Side-chain swaps in a nanobody against UPF0235 protein A3K49_06495

The starting design was a nanobody (VHH) modelled against the bacterial UPF0235 protein A3K49_06495. None of the binders described here was made or assayed, and all structures and effects on binding are predictions.

Target sequence: MRLTVRVVPNAKRERLLEEEGRVKIYLNAPPVEGAANEALIAFLAEHYQVKRNAVRIISGEKSRTKAVEIKGI

Starting design: QVQLAESGGGLVQAGGSLRLSCAASGRTSSINWEGWFRQAPGKERDFVAGIFLGSGRTYYADSVKGRFTITRDNYKNTLYLQMDSLKPEDTAVYYCKGSLRIPGTTEREAVWGQGTLVTVSS

A model of the two together, with the target as the first chain:
């Protein structure tokens, strides 16, 4: 499965909201690129109940809008 | 429930060092990430340093790289910030933050300590 995600860092609660054509994901992690990306992968793996290595950022590593691939779903 | 308690703040001269501690208590196994933030008077709360508990990977704000070191003692559930070569610009209230799972859900929430004041005099 492929998702377009919008990341909101420094959130009080981590959650996923579905929007038309994409999802918005709130993360506790700070707006430091590597930290936010690690937090995003962990969140999506837990949310979809897959291993972390099944979740990959395929574009937008330095952007708040990212394309993500999740294998096994 | 998780509680965070900072300690180690104080008054220090420029060029000096301090070590901050943040003791976590309660259901600490739910924490996946911890970090330090600081707030100077009249400014917003800024990121300082963070650590992912699973990977051990650390992240630093550019303003503190090479001067500050974040570490964690996983047996004591205590987060540390070693601050060396302190500058007056480092004067702030320092907060520790944890990201933890809300019991009975897949959501996570941020938990903050009450803060510890660091004053660096010139």
């Amino acid at each position: 499965m492929r998702l377009t995600v919008r990341v909101v860092p420094n959130a009080k609660r981590e959650r996923l909201l579905e929007e038309e054509g994409r999802v918005k994901i709130y993360l506790n992690a700070p707006p430091v690129e590597g930290a936010a990306n690690e937090a995003l992968i962990a969140f999506l793996a837990e949310h979809y109940q897959v291993k972390r290595n099944a979740v990959r950022i395929i574009s937008g590593e330095k952007s708040r809008t990212k394309a993500v691939e999740i294998k096994g779903i | 429930q998780v509680q965070l308690a900072e300690s180690g703040g104080g008054l220090v001269q420029a060029g000096g060092s301090l070590r901050l501690s943040c003791a976590a208590s309660g259901r600490t196994s739910s924490i996946n990430w911890e970090g330090w933030f600081r707030q100077a008077p009249g400014k917003e709360r800024d990121f300082v340093a963070g650590i992912f508990l699973g990977s051990g990977r650390t992240y630093y704000a550019d303003s503190v790289k090479g001067r500050f070191t974040i570490t964690r003692d996983n047996y004591k559930n205590t987060l540390y910030l070693q601050m060396d070569s302190l500058k007056p610009e480092d004067t702030a209230v320092y907060y520790c933050k944890g990201s933890l799972r809300i019991p009975g859900t897949t959501e996570r929430e941020a938990v903050w300590g009450q803060g510890t004041l660091v004053t660096v005099s010139s």

Residues are numbered sequentially along each chain, without an antibody numbering scheme. The binder's Trp33 in CDR1 and Phe47 in the framework rested on a target loop at Pro30. From CDR2, Phe52 lay against the adjoining helix, while Ser55, Arg57 and Tyr59 converged on target Glu38. In CDR3, Lys97 and Ser99 met target Asn28, Arg101 and Arg108 paired with target Glu46, and Ile102, Glu107 and Glu109 gathered around target Arg13.

Each candidate carried one swap in the binder and was compared with the working design, meaning the best design up to that point.

1. Swapping arginine 108 to leucine in CDR3 was expected to reduce affinity. The arginine had formed a salt bridge with target Glu46 and lain against target Glu14, with a hydrogen bond joining their backbones. The candidate could not be placed reliably, so its contacts were unknown, but leucine has no charge to offer these acidic neighbours.

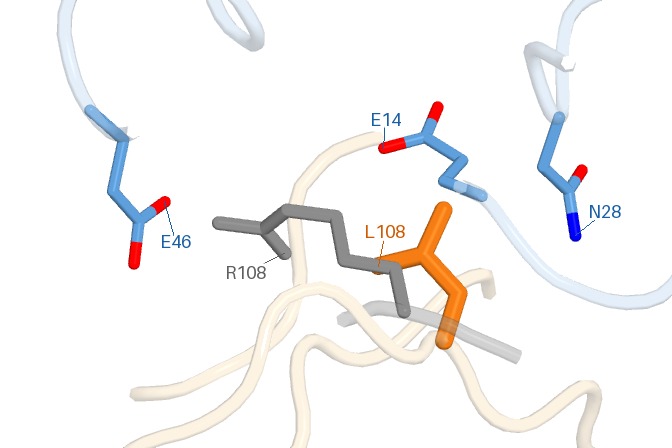
Arginine 108 to leucine, with the old side chain in gray, the new one in orange, and target Glu14, Asn28 and Glu46 in blue. These views use one predicted model apiece and draw its polar contacts as dashes; the text follows the consensus of the predictions, so the two can differ.

2. Changing serine 99 to lysine in CDR3 left predicted affinity about the same. Serine had touched and hydrogen-bonded to target Asn28, whereas lysine bonded to that residue's backbone and added a salt bridge to target Glu14. Other contacts appeared, but binder Lys97 and Ala110 lost hydrogen bonds to the target backbone. Gains and losses may have cancelled, and serine stayed.

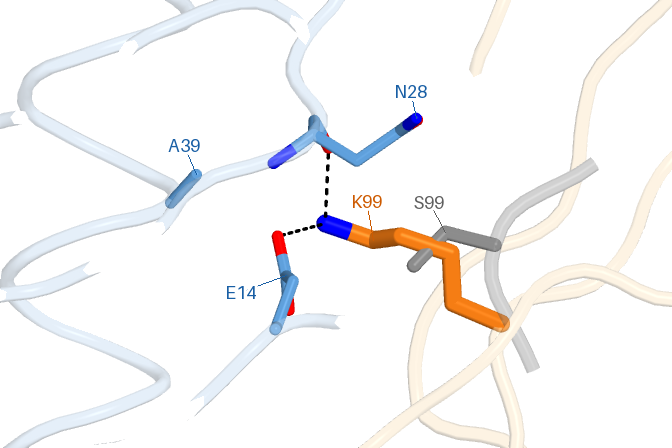
Serine 99 to lysine, with target Glu14, Asn28 and Ala39.

3. Lower affinity was expected from phenylalanine 52 to aspartate in CDR2. The ring had covered Ala35, Glu38 and Ala39 on the target helix. No dependable pose emerged, plausibly because the swap removed a broad nonpolar surface and put a negative charge near a glutamate.

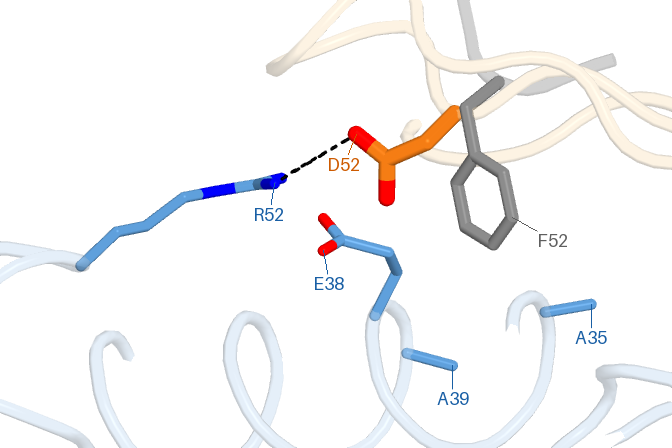
Phenylalanine 52 to aspartate, with the target's Ala35, Glu38, Ala39 and Arg52.

4. The CDR1 swap of glutamate 34 to methionine was expected to make little difference to affinity. Neither side chain kept a steady contact with the target, which probably explains why the charge could be removed so quietly. The swap was not carried forward.

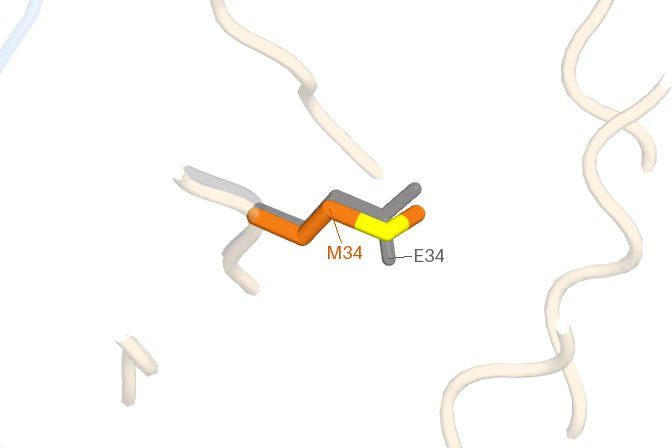
Glutamate 34 to methionine, with no target residue near enough to draw.

5. Turning arginine 101 to serine in CDR3 was predicted to reduce affinity. Arginine had made a salt bridge with Glu46 on a target helix. Serine is neutral and much shorter, so loss of that pairing was a likely cause, although the modelled complex was too uncertain to show it.

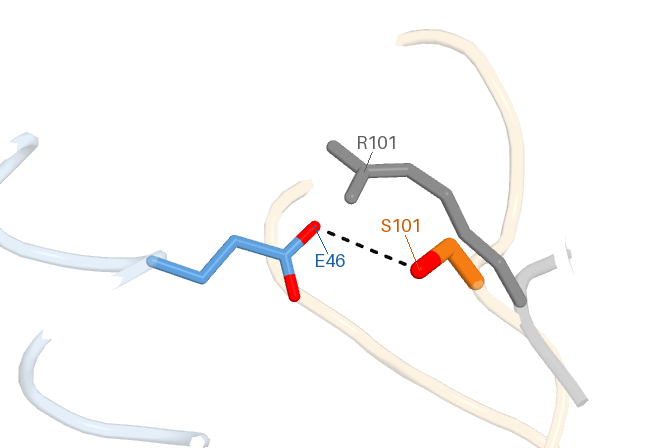
Arginine 101 to serine, beside target Glu46.

6. With tyrosine 59 to glutamine in CDR2, expected affinity fell. Tyrosine had lain against target Gly34 and Ala35 while hydrogen-bonding to the Gly34 backbone and to target Glu38. The candidate had no trustworthy pose. Glutamine can form hydrogen bonds, but its flexible chain may be a poor substitute for a ring that both packs and positions a hydroxyl.

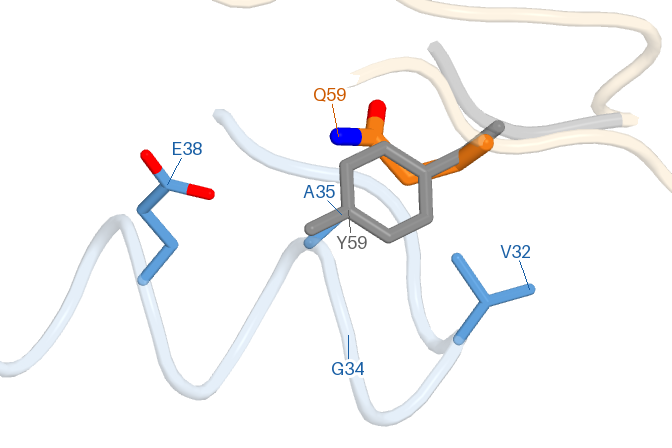
Tyrosine 59 to glutamine, with target Val32, Gly34, Ala35 and Glu38.

7. Swapping glutamate 109 to histidine in CDR3 was expected to weaken affinity. The glutamate had formed a salt bridge with target Arg13, and the histidine's contacts could not be established. Either the lost charge or the bulk of a ring beside that arginine could have been responsible.

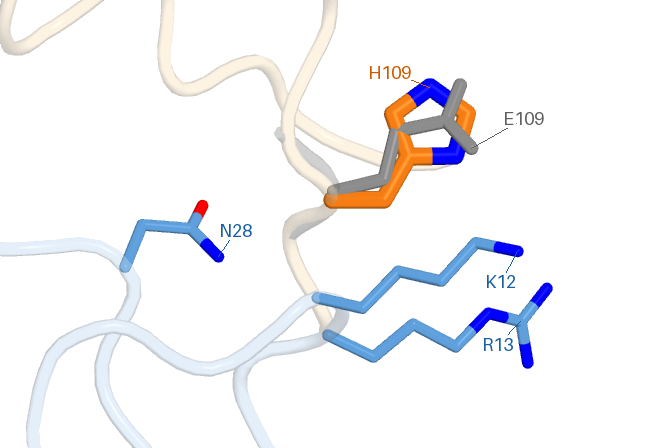
Glutamate 109 to histidine, with target Lys12, Arg13 and Asn28.

8. Predicted affinity held steady for serine 55 to threonine in CDR2. Both residues carry a hydroxyl, and both hydrogen-bonded to target Glu38. Binder Arg57 also came to rest against that glutamate. The extra methyl group seemed to be tolerated without benefit, so the working design kept serine.

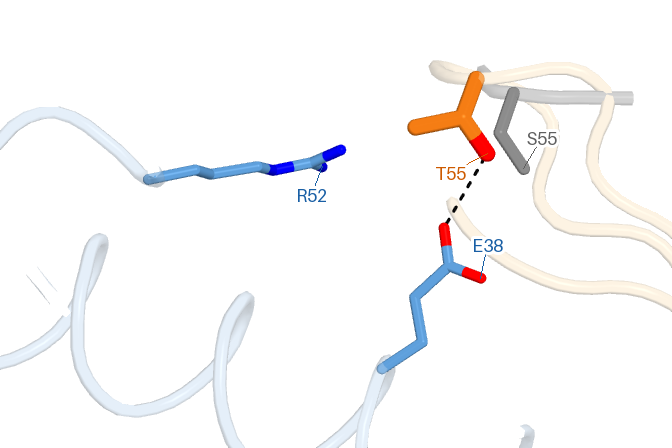
Serine 55 to threonine, with target Glu38 and Arg52.

9. Changing tyrosine 59 to leucine was expected to reduce affinity. No reliable placement was found, but a leucine side chain cannot reproduce the hydrogen bonds to target Gly34 and Glu38. Together with the glutamine result, this suggested that neither polarity nor nonpolar bulk alone could replace tyrosine.

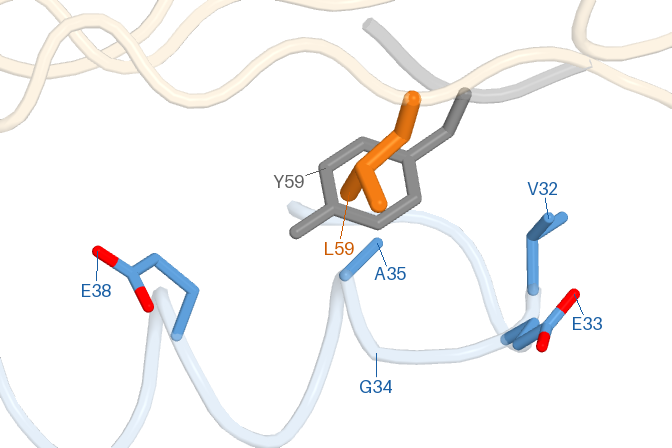
Tyrosine 59 to leucine, with target Val32, Glu33, Gly34, Ala35 and Glu38.

10. A loss of affinity was predicted for serine 55 to aspartate. Serine's hydroxyl could donate a hydrogen bond to target Glu38, as threonine's could, whereas aspartate normally cannot and shares the glutamate's charge. Repulsion was a reasonable inference, though the candidate's position on the target remained unresolved.

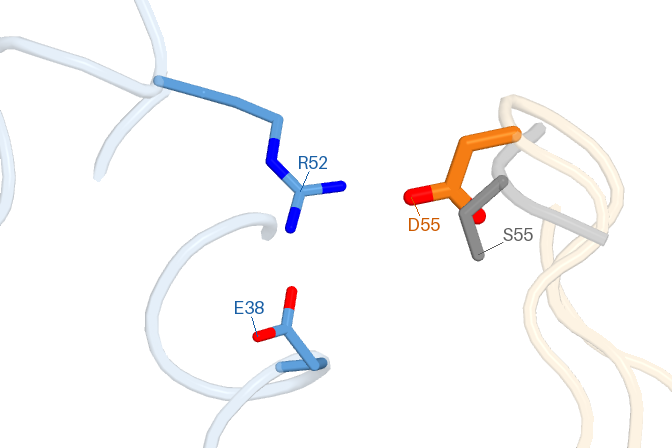
Serine 55 to aspartate, with target Glu38 and Arg52.

11. The CDR3 swap of glutamate 107 to lysine was expected to lower affinity. Glutamate had made a salt bridge with Arg13 on a target strand. The model settled on no convincing arrangement, perhaps because reversing the charge turned an attractive pair into two neighbouring positive groups.

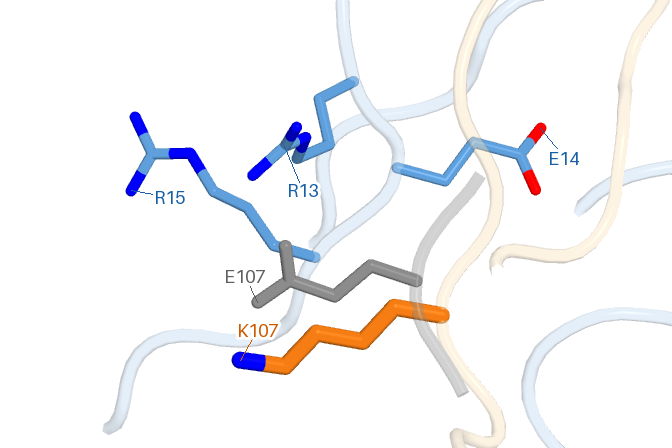
Glutamate 107 to lysine, with target Arg13, Glu14 and Arg15.

12. Changing phenylalanine 52 to isoleucine reduced predicted affinity. The candidate's pose was too doubtful to show what replaced the ring's contacts with target Ala35, Glu38 and Ala39. Since a nonpolar substitute fell short, as aspartate had, the ring's reach and flat shape probably mattered on this helix.

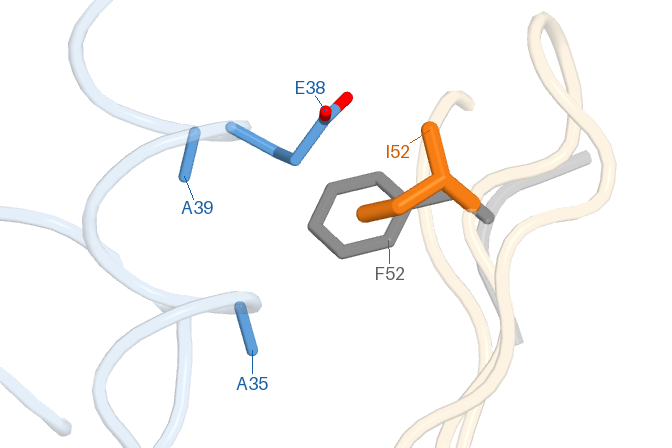
Phenylalanine 52 to isoleucine, with target Ala35, Glu38 and Ala39.

13. Swapping leucine 100 to alanine in CDR3 was expected to enhance affinity. Leucine had only grazed target Asn28, and alanine made no steady contact. Elsewhere, binder Arg57 gained packing against target Glu38, but that had also happened in candidate 8 without benefit, so the contacts did not explain the gain. This candidate became the working design.

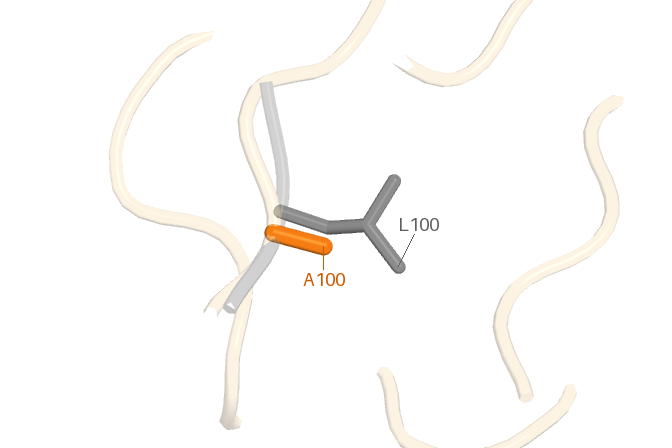
Leucine 100 to alanine, with no target residue near enough to draw.

14. Changing serine 99 to valine was expected to enhance affinity greatly. Valine gave up serine's hydrogen bond to target Asn28 but still lay against it. Binder Trp33 gained a hydrogen bond to the Asn28 backbone, and binder Phe47 and Phe52 reached target Pro31 and Pro30, respectively. Meanwhile, binder Lys97 lost its packing and backbone bond with Asn28, and binder Ala110 lost its backbone bond with target Lys12. A compact nonpolar residue may have let the aromatic groups settle onto the loop better than serine or lysine did. Valine joined Ala100 in the working design.

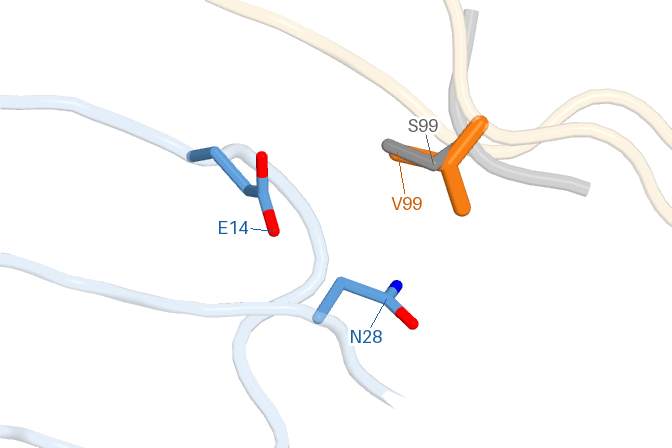
Serine 99 to valine, with target Glu14 and Asn28.

15. With serine 55 to glycine, affinity was expected to drop. Lacking a side chain, glycine lost the hydrogen bond to target Glu38 and had no lasting contact of its own. Binder Phe52 also came away from target Ala35, suggesting that the small hydroxyl helped seat its CDR2 neighbours.

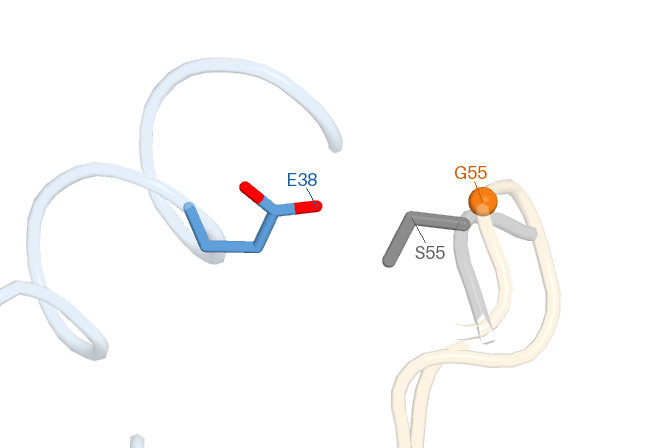
Serine 55 to glycine, beside target Glu38.

16. Turning glutamate 109 to alanine left expected affinity essentially unchanged. In this working design, glutamate only brushed target Lys12 and Arg13. Alanine still brushed Lys12, while binder Val99 lost its contact with target Asn28. The charge appeared dispensable here, so histidine's earlier penalty may have reflected its bulk or the salt bridge present at that stage. Glutamate was retained.

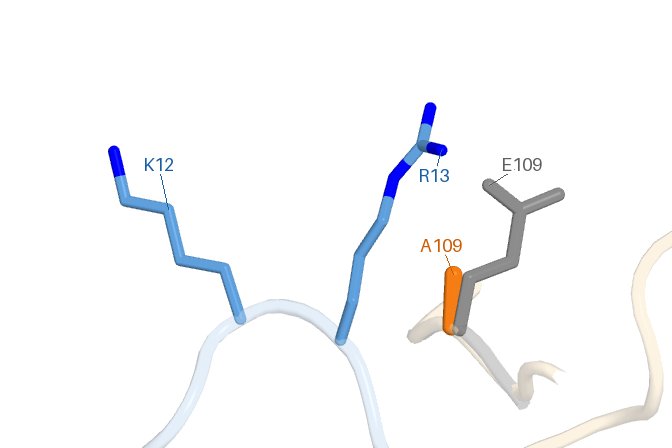
Glutamate 109 to alanine, with target Lys12 and Arg13.

17. The CDR1 swap of tryptophan 33 to arginine was expected to reduce affinity sharply. Arginine kept the hydrogen bond to the target's Asn28 backbone and formed a salt bridge with its Glu14, but tryptophan's packing across target Asn28, Ala29 and Pro30 disappeared. Binder Phe52 also left Pro30, and binder Arg108 lost its salt bridge to Glu14 and its hydrogen bond to the target's Ala42 backbone. The new charge pair apparently displaced an existing one while sacrificing a broad ring contact.

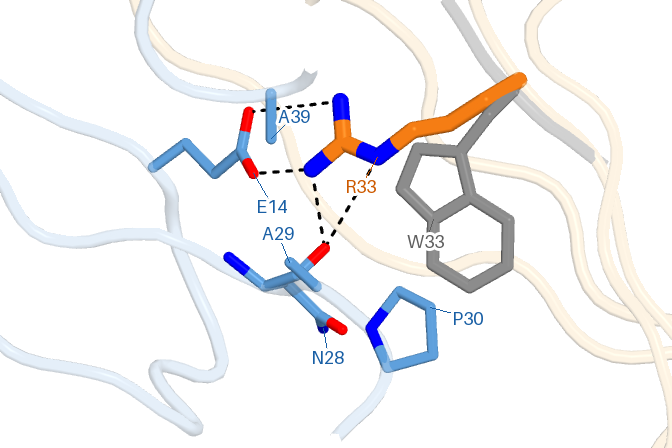
Tryptophan 33 to arginine, with target Glu14, Asn28, Ala29, Pro30 and Ala39.

18. Weaker affinity was predicted for serine 55 to asparagine. The hydrogen bond to target Glu38 survived, but binder Tyr59 lost its own bond to that glutamate, binder Arg57 no longer lay against it, and binder Phe52 parted from target Ala35. The larger amide seemed to keep its contact at its neighbours' expense.

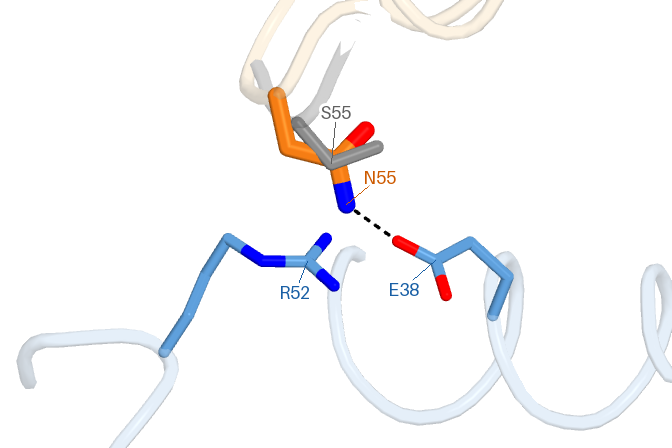
Serine 55 to asparagine, with target Glu38 and Arg52.

19. Swapping arginine 108 to lysine was expected to reduce affinity greatly. By now, arginine formed salt bridges with both Glu14 and Glu46 of the target and hydrogen-bonded to its Ala42 backbone. Lysine preserved both bridges, along with the packing and backbone pairing at Glu14, but missed Ala42. Charge alone therefore seemed insufficient, and arginine's branched guanidinium group, which leucine also lacked, probably mattered by reaching several acceptors at once.

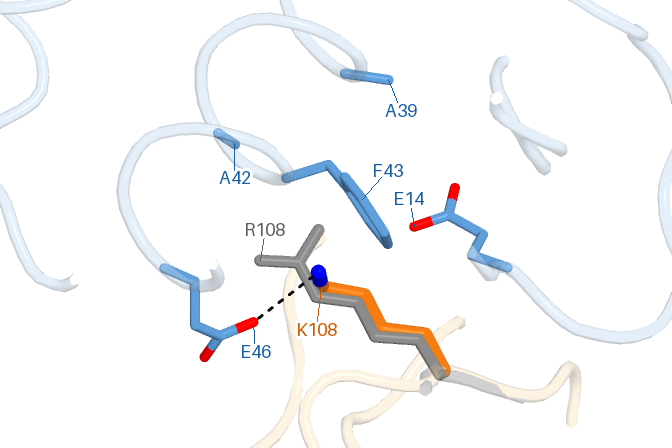
Arginine 108 to lysine, with target Glu14, Ala39, Ala42, Phe43 and Glu46.

The best design overall was candidate 14, which combined leucine 100 to alanine with serine 99 to valine. Its expected affinity was far higher than that of the starting design, and its interface was predicted with moderate confidence.

Final design: QVQLAESGGGLVQAGGSLRLSCAASGRTSSINWEGWFRQAPGKERDFVAGIFLGSGRTYYADSVKGRFTITRDNYKNTLYLQMDSLKPEDTAVYYCKGVARIPGTTEREAVWGQGTLVTVSS

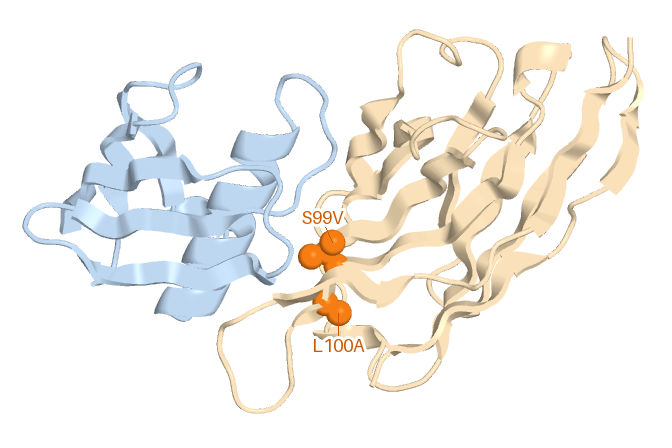
The final complex, with the target in pale blue, the binder in pale orange, and the changed side chains Val99 and Ala100 as orange spheres.

For this target, the predictions favored aromatic cover over the loop from Asn28 to Gly34 and the helix after it, supplied by binder Trp33, Phe47, Phe52 and Tyr59. Every nonaromatic replacement tried at 33, 52 or 59 lowered predicted affinity, while Phe47 was never varied. In CDR3, they favored compact nonpolar residues: valine at 99, against target Asn28, and alanine at 100.

The target's charged patches were best served, in the models, by complementary groups of the right shape. Target Glu38 suited a small hydroxyl residue at binder position 55, alongside Arg57 and Tyr59. Target Glu46 suited arginines at binder positions 101 and 108, the latter also reaching target Glu14 and Ala42, and target Arg13 suited glutamate at binder position 107. The binder tolerated methionine at 34 and alanine at 109. The predictions argued against placing like charges together, trading ring packing for a salt bridge, and assuming that a similar side chain would do because it kept a charge or one hydrogen bond.